A binder for this site has to cover hydrophobic patches on a row of helices while accommodating the acidic and basic side chains scattered among them. The target is a HEAT repeat domain-containing protein from Actinomycetes, possibly just one domain of it, and the binder is a 125-residue nanobody.

Target sequence: MPVKAAAIVGCMTARELVDRFGRANAEERFQALRLLVPGKTESPVLGPFLLATANDVAEDDLVRVEAIRAIPLLDFTDPDLAVTCREALFRLVGEDEDWDVRNAAGCAVFDLPGAQDSIEPMRAMMAAEPEELVRENVSAAISLFLRRS

Starting nanobody: QVQLQESGGGLVQAGGSLRLSCAASGRGFEDYDIGWYRQAPGKEREFVATIYYNLMRYYADSVKGRFTISRDNAKNTVYLQMNSLKPEDTAVYYCAAGRTFWPGGELKREPDEYWGQGTQVTVSS

In silico complex, binder last:
């Protein structure tokens, strides 16, 4: 018999998540972001929050990774948000000291609107990427994007 | 829906190795992200490693270089190879599955998550 966790009734609003985040321990923050299903109107609150978490070098690296993975789940009806998120993810790929963060950011770019335009710039960045696993994962993300397009 | 069953746990001396398996049944295994989590007595459950549907992998810092996650979609199974085991790796290890998908080209996440019942790993000095 499968063991299914009770549906996480953590249908916390975006505001509730943000308000409680600072009081949670790292595992609680990780789980909250891993399970986040953004509502359609929540991007104005969640966008800045996820970007701030992704950029917080003092934060637990797995929490940062899950914030990054959640960014493409946002509603991108506002094209400025899509541009802001894409730019932030490319900055993390090029500059972050933690290869798990670079890995997550490089892959997440290909779940954003306009991912086709990111392929050649990302391939150029991967030529300088020292971690083989990051290069492999980003290559896989590009391949998957191209197959589903 | 997916049903998960862990196996491969046991007692091992420090420095030893174990290979855990997470066997999945049900439809659509290839669409699931599968992760390993562990919980030691008196501690909160913590992330160990995840492998996504596209083979992207992550590891907790405490296991990097020692543990390797992999998947075999033909056998509907995810593996966790654990090398250079330490007493602090002692825990019940769980696998968990979540699904992401692209309806109409937009990334979506299913709210439901599925867990196995766990397998005990004990590392003695």
């Amino acid at each position: 018999m499968p063991v299914k966790a009770a549906a996480i009734v953590g249908c916390m609003t975006a505001r509730e998540l943000v308000d409680r985040f600072g009081r949670a321990n790292a595992e609680e923050r990780f789980q909250a972001l891993r399970l986040l299903v953004p509502g359609k109107t929540e991007s104005p609150v969640l966008g800045p929050f996820l970007l701030a978490t992704a950029n917080d070098v003092a934060e637990d690296d797995l929490v940062r990774v899950e914030a990054i993975r959640a960014i493409p789940l946002l509603d991108f009806t506002d094209p400025d948000l899509a541009v802001t998120c894409r730019e932030a993810l490319f900055r993390l790929v090029g500059e972050d000291e933690d290869w798990d963060v670079r890995n997550a950011a490089g892959c997440a770019v290909f779940d954003l609107p306009g991912a086709q335009d990111s392929i050649e710039p990302m391939r150029a960045m991967m030529a300088a990427e020292p971690e083989e696993l990051v290069r492999e994962n980003v290559s896989a993300a590009i391949s998957l994007f191209l197959r589903r397009s | 829906q997916v049903q998960l069953q862990e196996s491969g746990g046991g007692l091992v001396q420090a420095g030893g190795s174990l290979r855990l398996s997470c066997a999945a049944s049900g439809r659509g295994f290839e669409d699931y992200d599968i992760g390993w989590y562990r919980q030691a007595p008196g501690k909160e459950r913590e992330f160990v490693a995840t492998i996504y549907y596209n083979l992207m992998r992550y590891y907790a810092d405490s296991v990097k270089g020692r543990f390797t996650i992999s998947r075999d979609n033909a056998k509907n199974t995810v593996y966790l190879q654990m090398n250079s085991l330490k007493p602090e790796d002692t825990a019940v290890y769980y696998c968990a599955a979540g699904r992401t998908f692209w309806p109409g080209g937009e990334l979506k996440r299913e709210p439901d998550e599925y867990w196995g019942q766990g397998t005990q790993v004990t590392v003695s000095s």

All structures and outcomes here are computed predictions, with no experimental check. Numbering runs sequentially along each chain and follows no antibody scheme.

At the start, the nanobody's CDR2 lies against target V65, R69, A104 and L144, its CDR3 reaches from target R34 to R148, and its framework meets target F30 and L62. This design is the current lead until a mutant beats it.

The effect of Y59R/R109E on predicted binding is a large reduction. In the lead, Y59 of CDR2 only grazes target L62, while R109 of CDR3 hydrogen bonds to the backbone of target L33, R34 and L36 and rests against V37 and L73. The mutant cannot be placed on the target with confidence. Glutamate cannot donate those hydrogen bonds, which is a plausible cause, but the two replacements are not separated here.

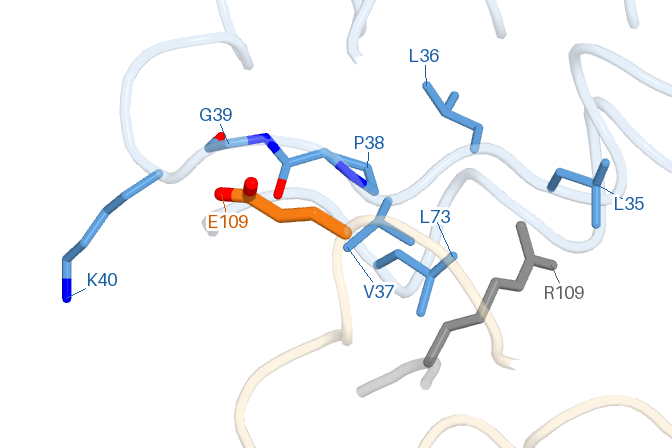
R109E, with the mutant laid onto the earlier pose, shows the old side chain in gray, the new one in orange and target residues including L35, L36, V37 and L73 in blue. Throughout, dashed lines are the polar contacts of just the one model drawn; the text counts only contacts that most of the models share.

The modeled complex suggests that Y58L, in CDR2, tightens binding greatly. The tyrosine contacts target V65, D100 and A104 and hydrogen bonds to the A104 backbone. Leucine instead settles against target L62 and V65. Binder M56 trades target N137 for N103 and A104, and binder W102 loses its hydrogen bond to target D111. A smaller aliphatic side chain probably fits this greasy patch well enough to outweigh the lost hydrogen bonds. Y58L becomes the current lead.

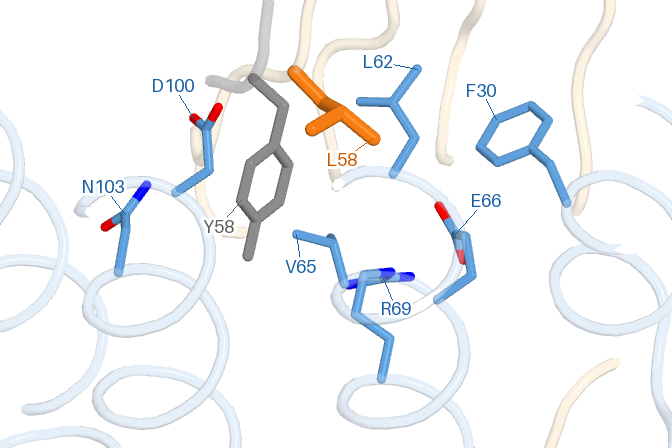
Y58L is shown among target residues including F30, L62, V65 and D100.

Under R57N, the predicted affinity hardly moves. This CDR2 arginine only brushes target N103, L133 and N137, and asparagine stays at the fringe of N103 and L133, so little appears to be lost or gained. The lead keeps R57.

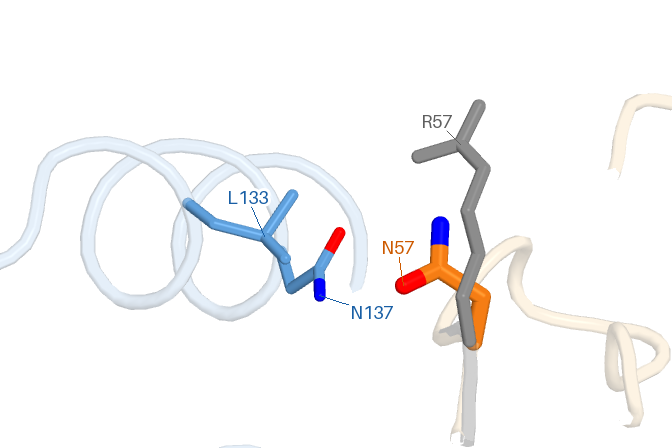
R57N is shown beside target L133 and N137.

The computed effect of R57K, judged against the current lead, is about neutral. Lysine preserves the charge and makes only glancing contact with target N103 and N137. Elsewhere, binder Y37 gains a hydrogen bond to target Q31 and binder E113 meets target L35, without evident benefit. The replacement is not kept.

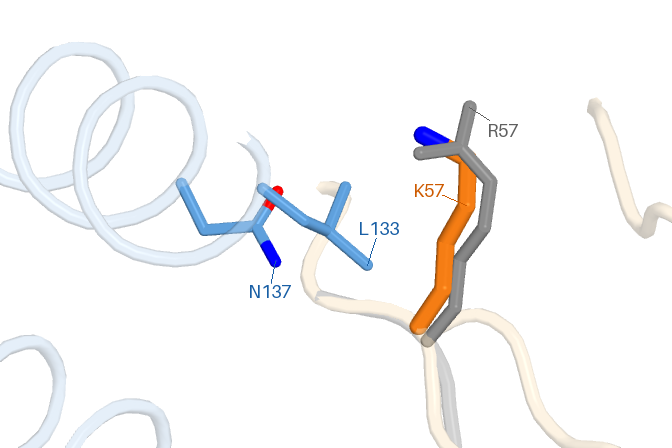
R57K is shown near target L133 and N137.

Modeling suggests that L55H/L107D loosens binding sharply. Position 55 in CDR2 remains peripheral, with histidine skimming target A140 as well as N137. In CDR3, L107 sits against target P72, L73 and D111, whereas aspartate finds no stable partner. New contacts from binder R57 to target L133 and binder T100 to target R69 do not rescue the mutant, and the lead stands. A carboxylate facing a hydrophobic patch and another acid is the likelier culprit, though neither replacement is tested alone.

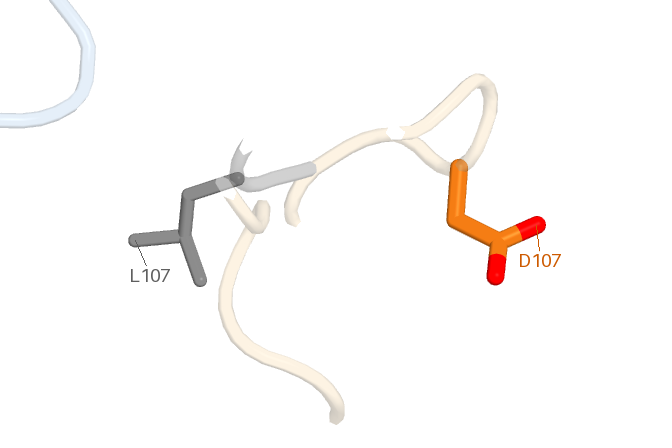
L107D is shown with the old binder laid onto the new pose and no target residue close enough to draw.

With Y52K, expected affinity moves downward. The CDR2 tyrosine hydrogen bonds to target E66 and leans on target R69. Lysine forms a salt bridge with E66, but also puts its positive charge beside R69, and that repulsion may cost more than the bridge returns. Y52 stays.

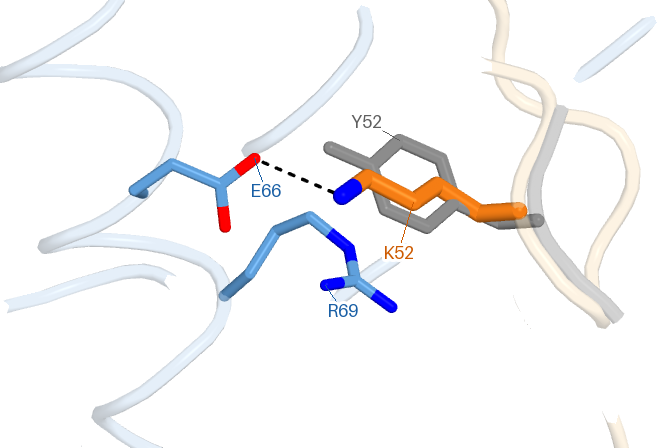
Y52K is shown with target E66 and R69.

The effect of E113Q on modeled binding is roughly neutral. This CDR3 position gives up a salt bridge with target R34, and the glutamine lies against target L35. The bridge therefore looks dispensable, as ion pairs competing with water often are. The lead is unchanged.

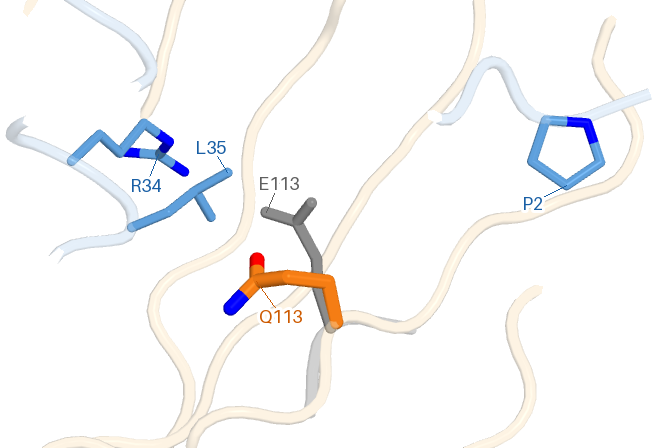
E113Q is shown with target P2, R34 and L35.

The predicted complex indicates that W102E weakens binding greatly. The CDR3 tryptophan lies against target D111 and R148, while glutamate holds no lasting contact. An acid might seem a natural partner for R148, but D111 could repel it, and it lacks the broad face of the indole ring. The mutant is dropped.

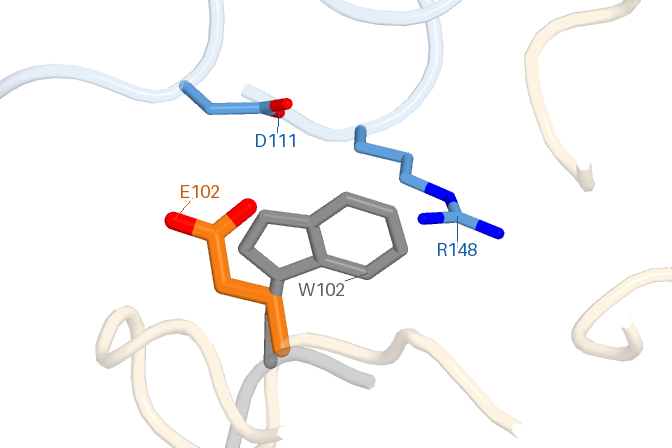
W102E is shown with target D111 and R148.

Under L55R, computed affinity stays about where it is. Leucine scarcely reaches target N137, and arginine rests on target A140 with no clear gain, so the lead keeps L55. This tolerance adds to the suspicion that L107D is the damaging half of L55H/L107D.

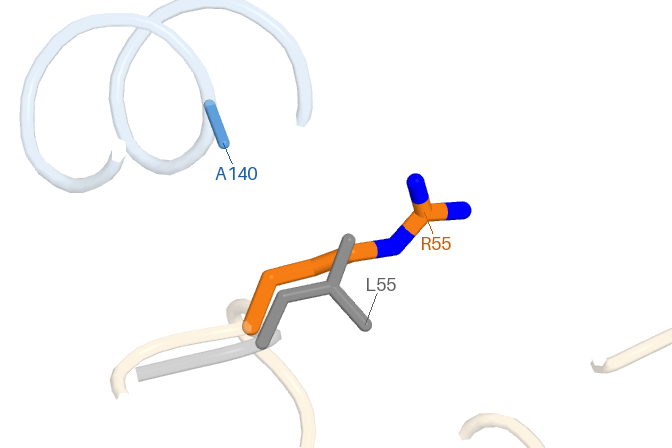
L55R is shown next to target A140.

The effect of R109I on predicted binding is a steep reduction. Isoleucine still touches target L73, but loses V37 and the hydrogen bonds to the backbone of target L33, R34 and L36. Binder Y52 and D112 pick up polar contacts with target R34, while binder D33 loses its salt bridge with target R69. Hydrophobic contact alone apparently cannot replace a guanidinium group donating to backbone carbonyls. R109 is retained.

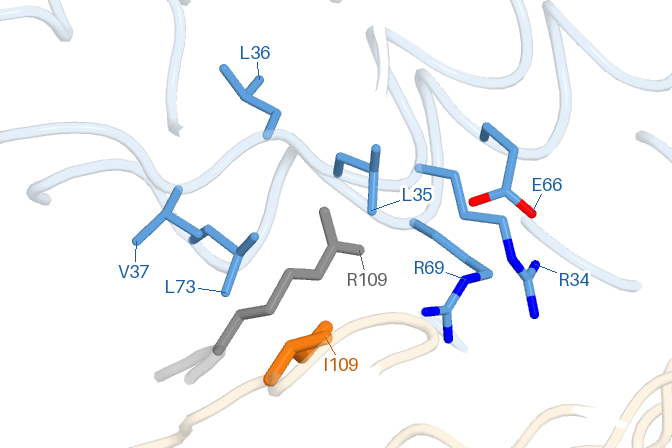
R109I is shown among target residues including R34, L36, V37 and L73.

The modeled complex suggests that N54D tightens binding. The CDR2 asparagine is only loosely near target C107, A140 and L144, whereas aspartate forms a salt bridge with target R69. Binder D33 loses its own bridge to R69, and binder R109 is no longer close to that like charge. The gain may come from a better arrangement of charges around R69, since one bridge simply replaces another. The current lead is now N54D/Y58L.

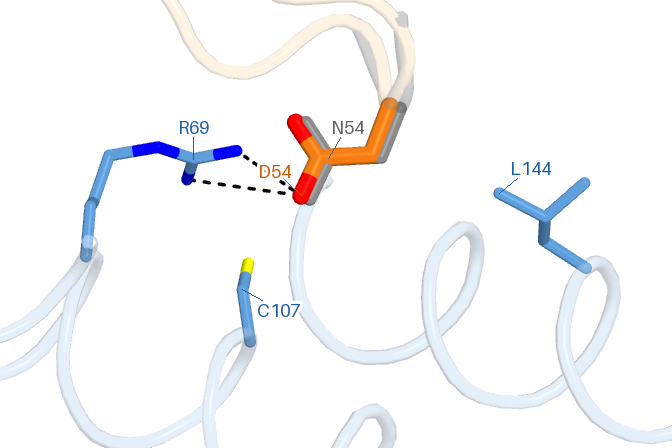
N54D is shown with target R69, C107 and L144.

Under Y52A, predicted affinity falls a long way. Alanine loses the hydrogen bond to target E66 and hardly reaches target R69, which switches from binder D54 back to binder D33. Added contacts from binder M56 to target C107 and binder R57 to target E136 do not compensate. Taken with Y52K, this suggests that the position needs both an uncharged ring and a hydrogen bonding group. The lead holds.

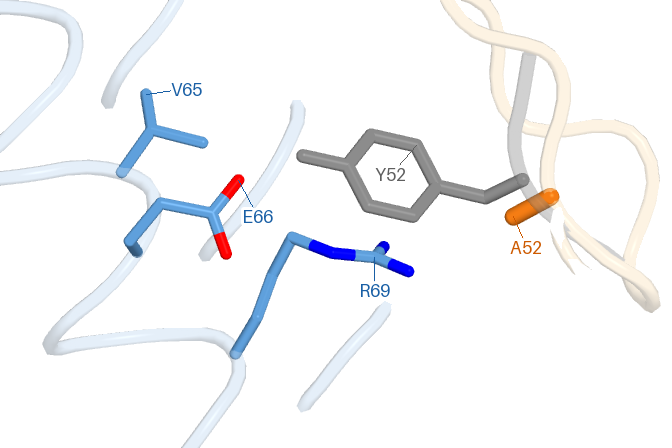
Y52A is shown with target V65, E66 and R69.

The computed effect of L58R is a large loss of binding. In the current lead, leucine contacts target L62, V65 and D100. Arginine keeps only V65 of these and gains a salt bridge with target E66, while binder K64 loses its bridge to target D61. Like the original tyrosine, arginine may be too large and polar for this patch. L58 stays.

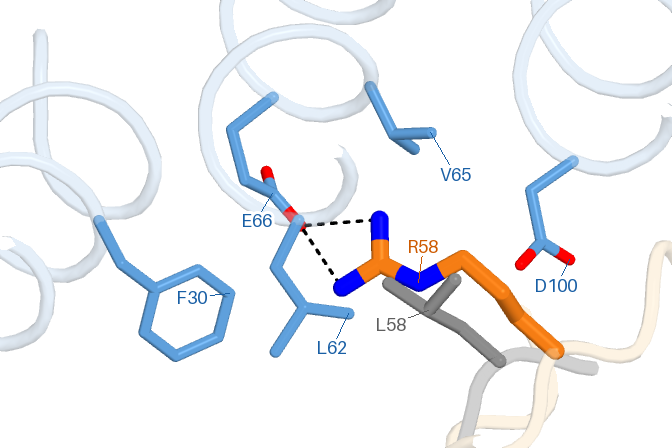
L58R is shown with target F30, L62, V65, E66 and D100.

Modeling suggests that Y59P loosens binding severely. Proline exchanges a faint contact with target L62 for packing against target W99. Binder M56 gains target C107, and binder Y37 stops packing against target R34. These contacts do not explain so large a loss, although proline could distort the strand beside binder L58. The mutant is set aside.

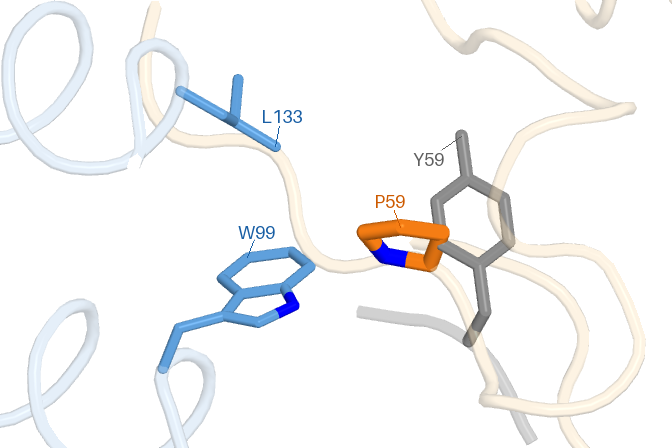
Y59P is shown with target W99 and L133.

Under R57T/G98Q, expected affinity moves upward. Where R57 makes only marginal contacts, threonine hydrogen bonds to target N137 and, through its backbone, to target N103. In CDR3, G98 has no stable contact and glutamine just skims target R34 and L35. Binder L55 and M56 also settle onto target A140 and C107, respectively, though binder Y37 loses packing against target R34 and binder D61 nears the like charge of target D100. The new hydrogen bonds are a tempting explanation, but the credit belongs to the pair, and both join the current lead.

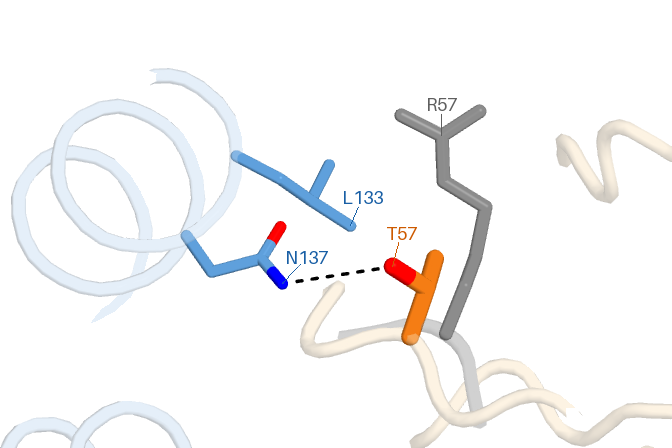
R57T is shown with target L133 and N137.

The effect of Q98F on predicted binding, judged against that lead, is a reduction. Phenylalanine presses against target R34 and L35, which glutamine only grazes, and binder E113 loses its salt bridge with R34. Since E113Q gives up that bridge at no clear cost, crowding by the ring may matter more. Q98 stays.

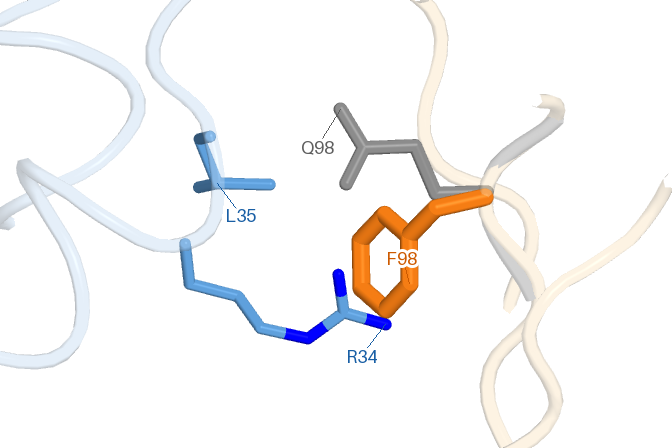
Q98F is shown with target R34 and L35.

The best design overall is N54D/R57T/Y58L/G98Q, which is predicted to bind far better than the start and has a confidently modeled interface.

Final nanobody: QVQLQESGGGLVQAGGSLRLSCAASGRGFEDYDIGWYRQAPGKEREFVATIYYDLMTLYADSVKGRFTISRDNAKNTVYLQMNSLKPEDTAVYYCAAQRTFWPGGELKREPDEYWGQGTQVTVSS

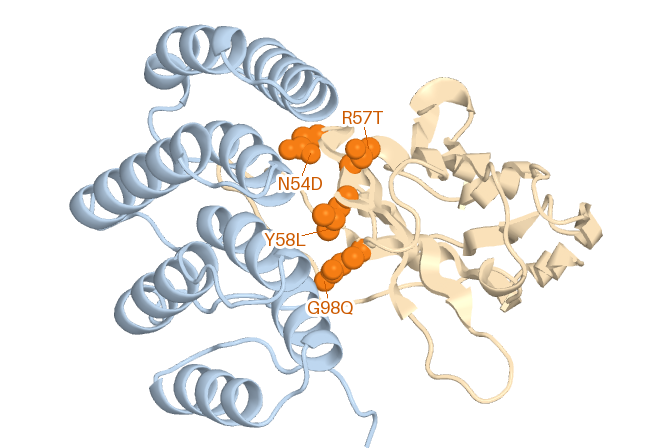
The whole final complex is shown with the target in pale blue, the binder in pale orange and the side chains of N54D/R57T/Y58L/G98Q as orange spheres.

For this target, the predictions favor a CDR2 with a compact hydrophobic residue at 58 against target L62 and V65, tyrosine at 52 spanning target E66 and R69, and aspartate at 54 paired with R69. Threonine at 57 and glutamine at CDR3 position 98 are favored as a pair. In CDR3, the modeled interface relies on arginine at 109 for the target backbone, tryptophan at 102 against target D111 and R148, and probably leucine at 107 on target P72 and L73. Binder positions 55 and 113 appear more forgiving.

The predictions argue against shrinking Y52, making position 109 purely hydrophobic, or placing proline at 59 or phenylalanine at 98. They also disfavor trading a well-packed aromatic or aliphatic side chain for a charged one, even when that creates a salt bridge.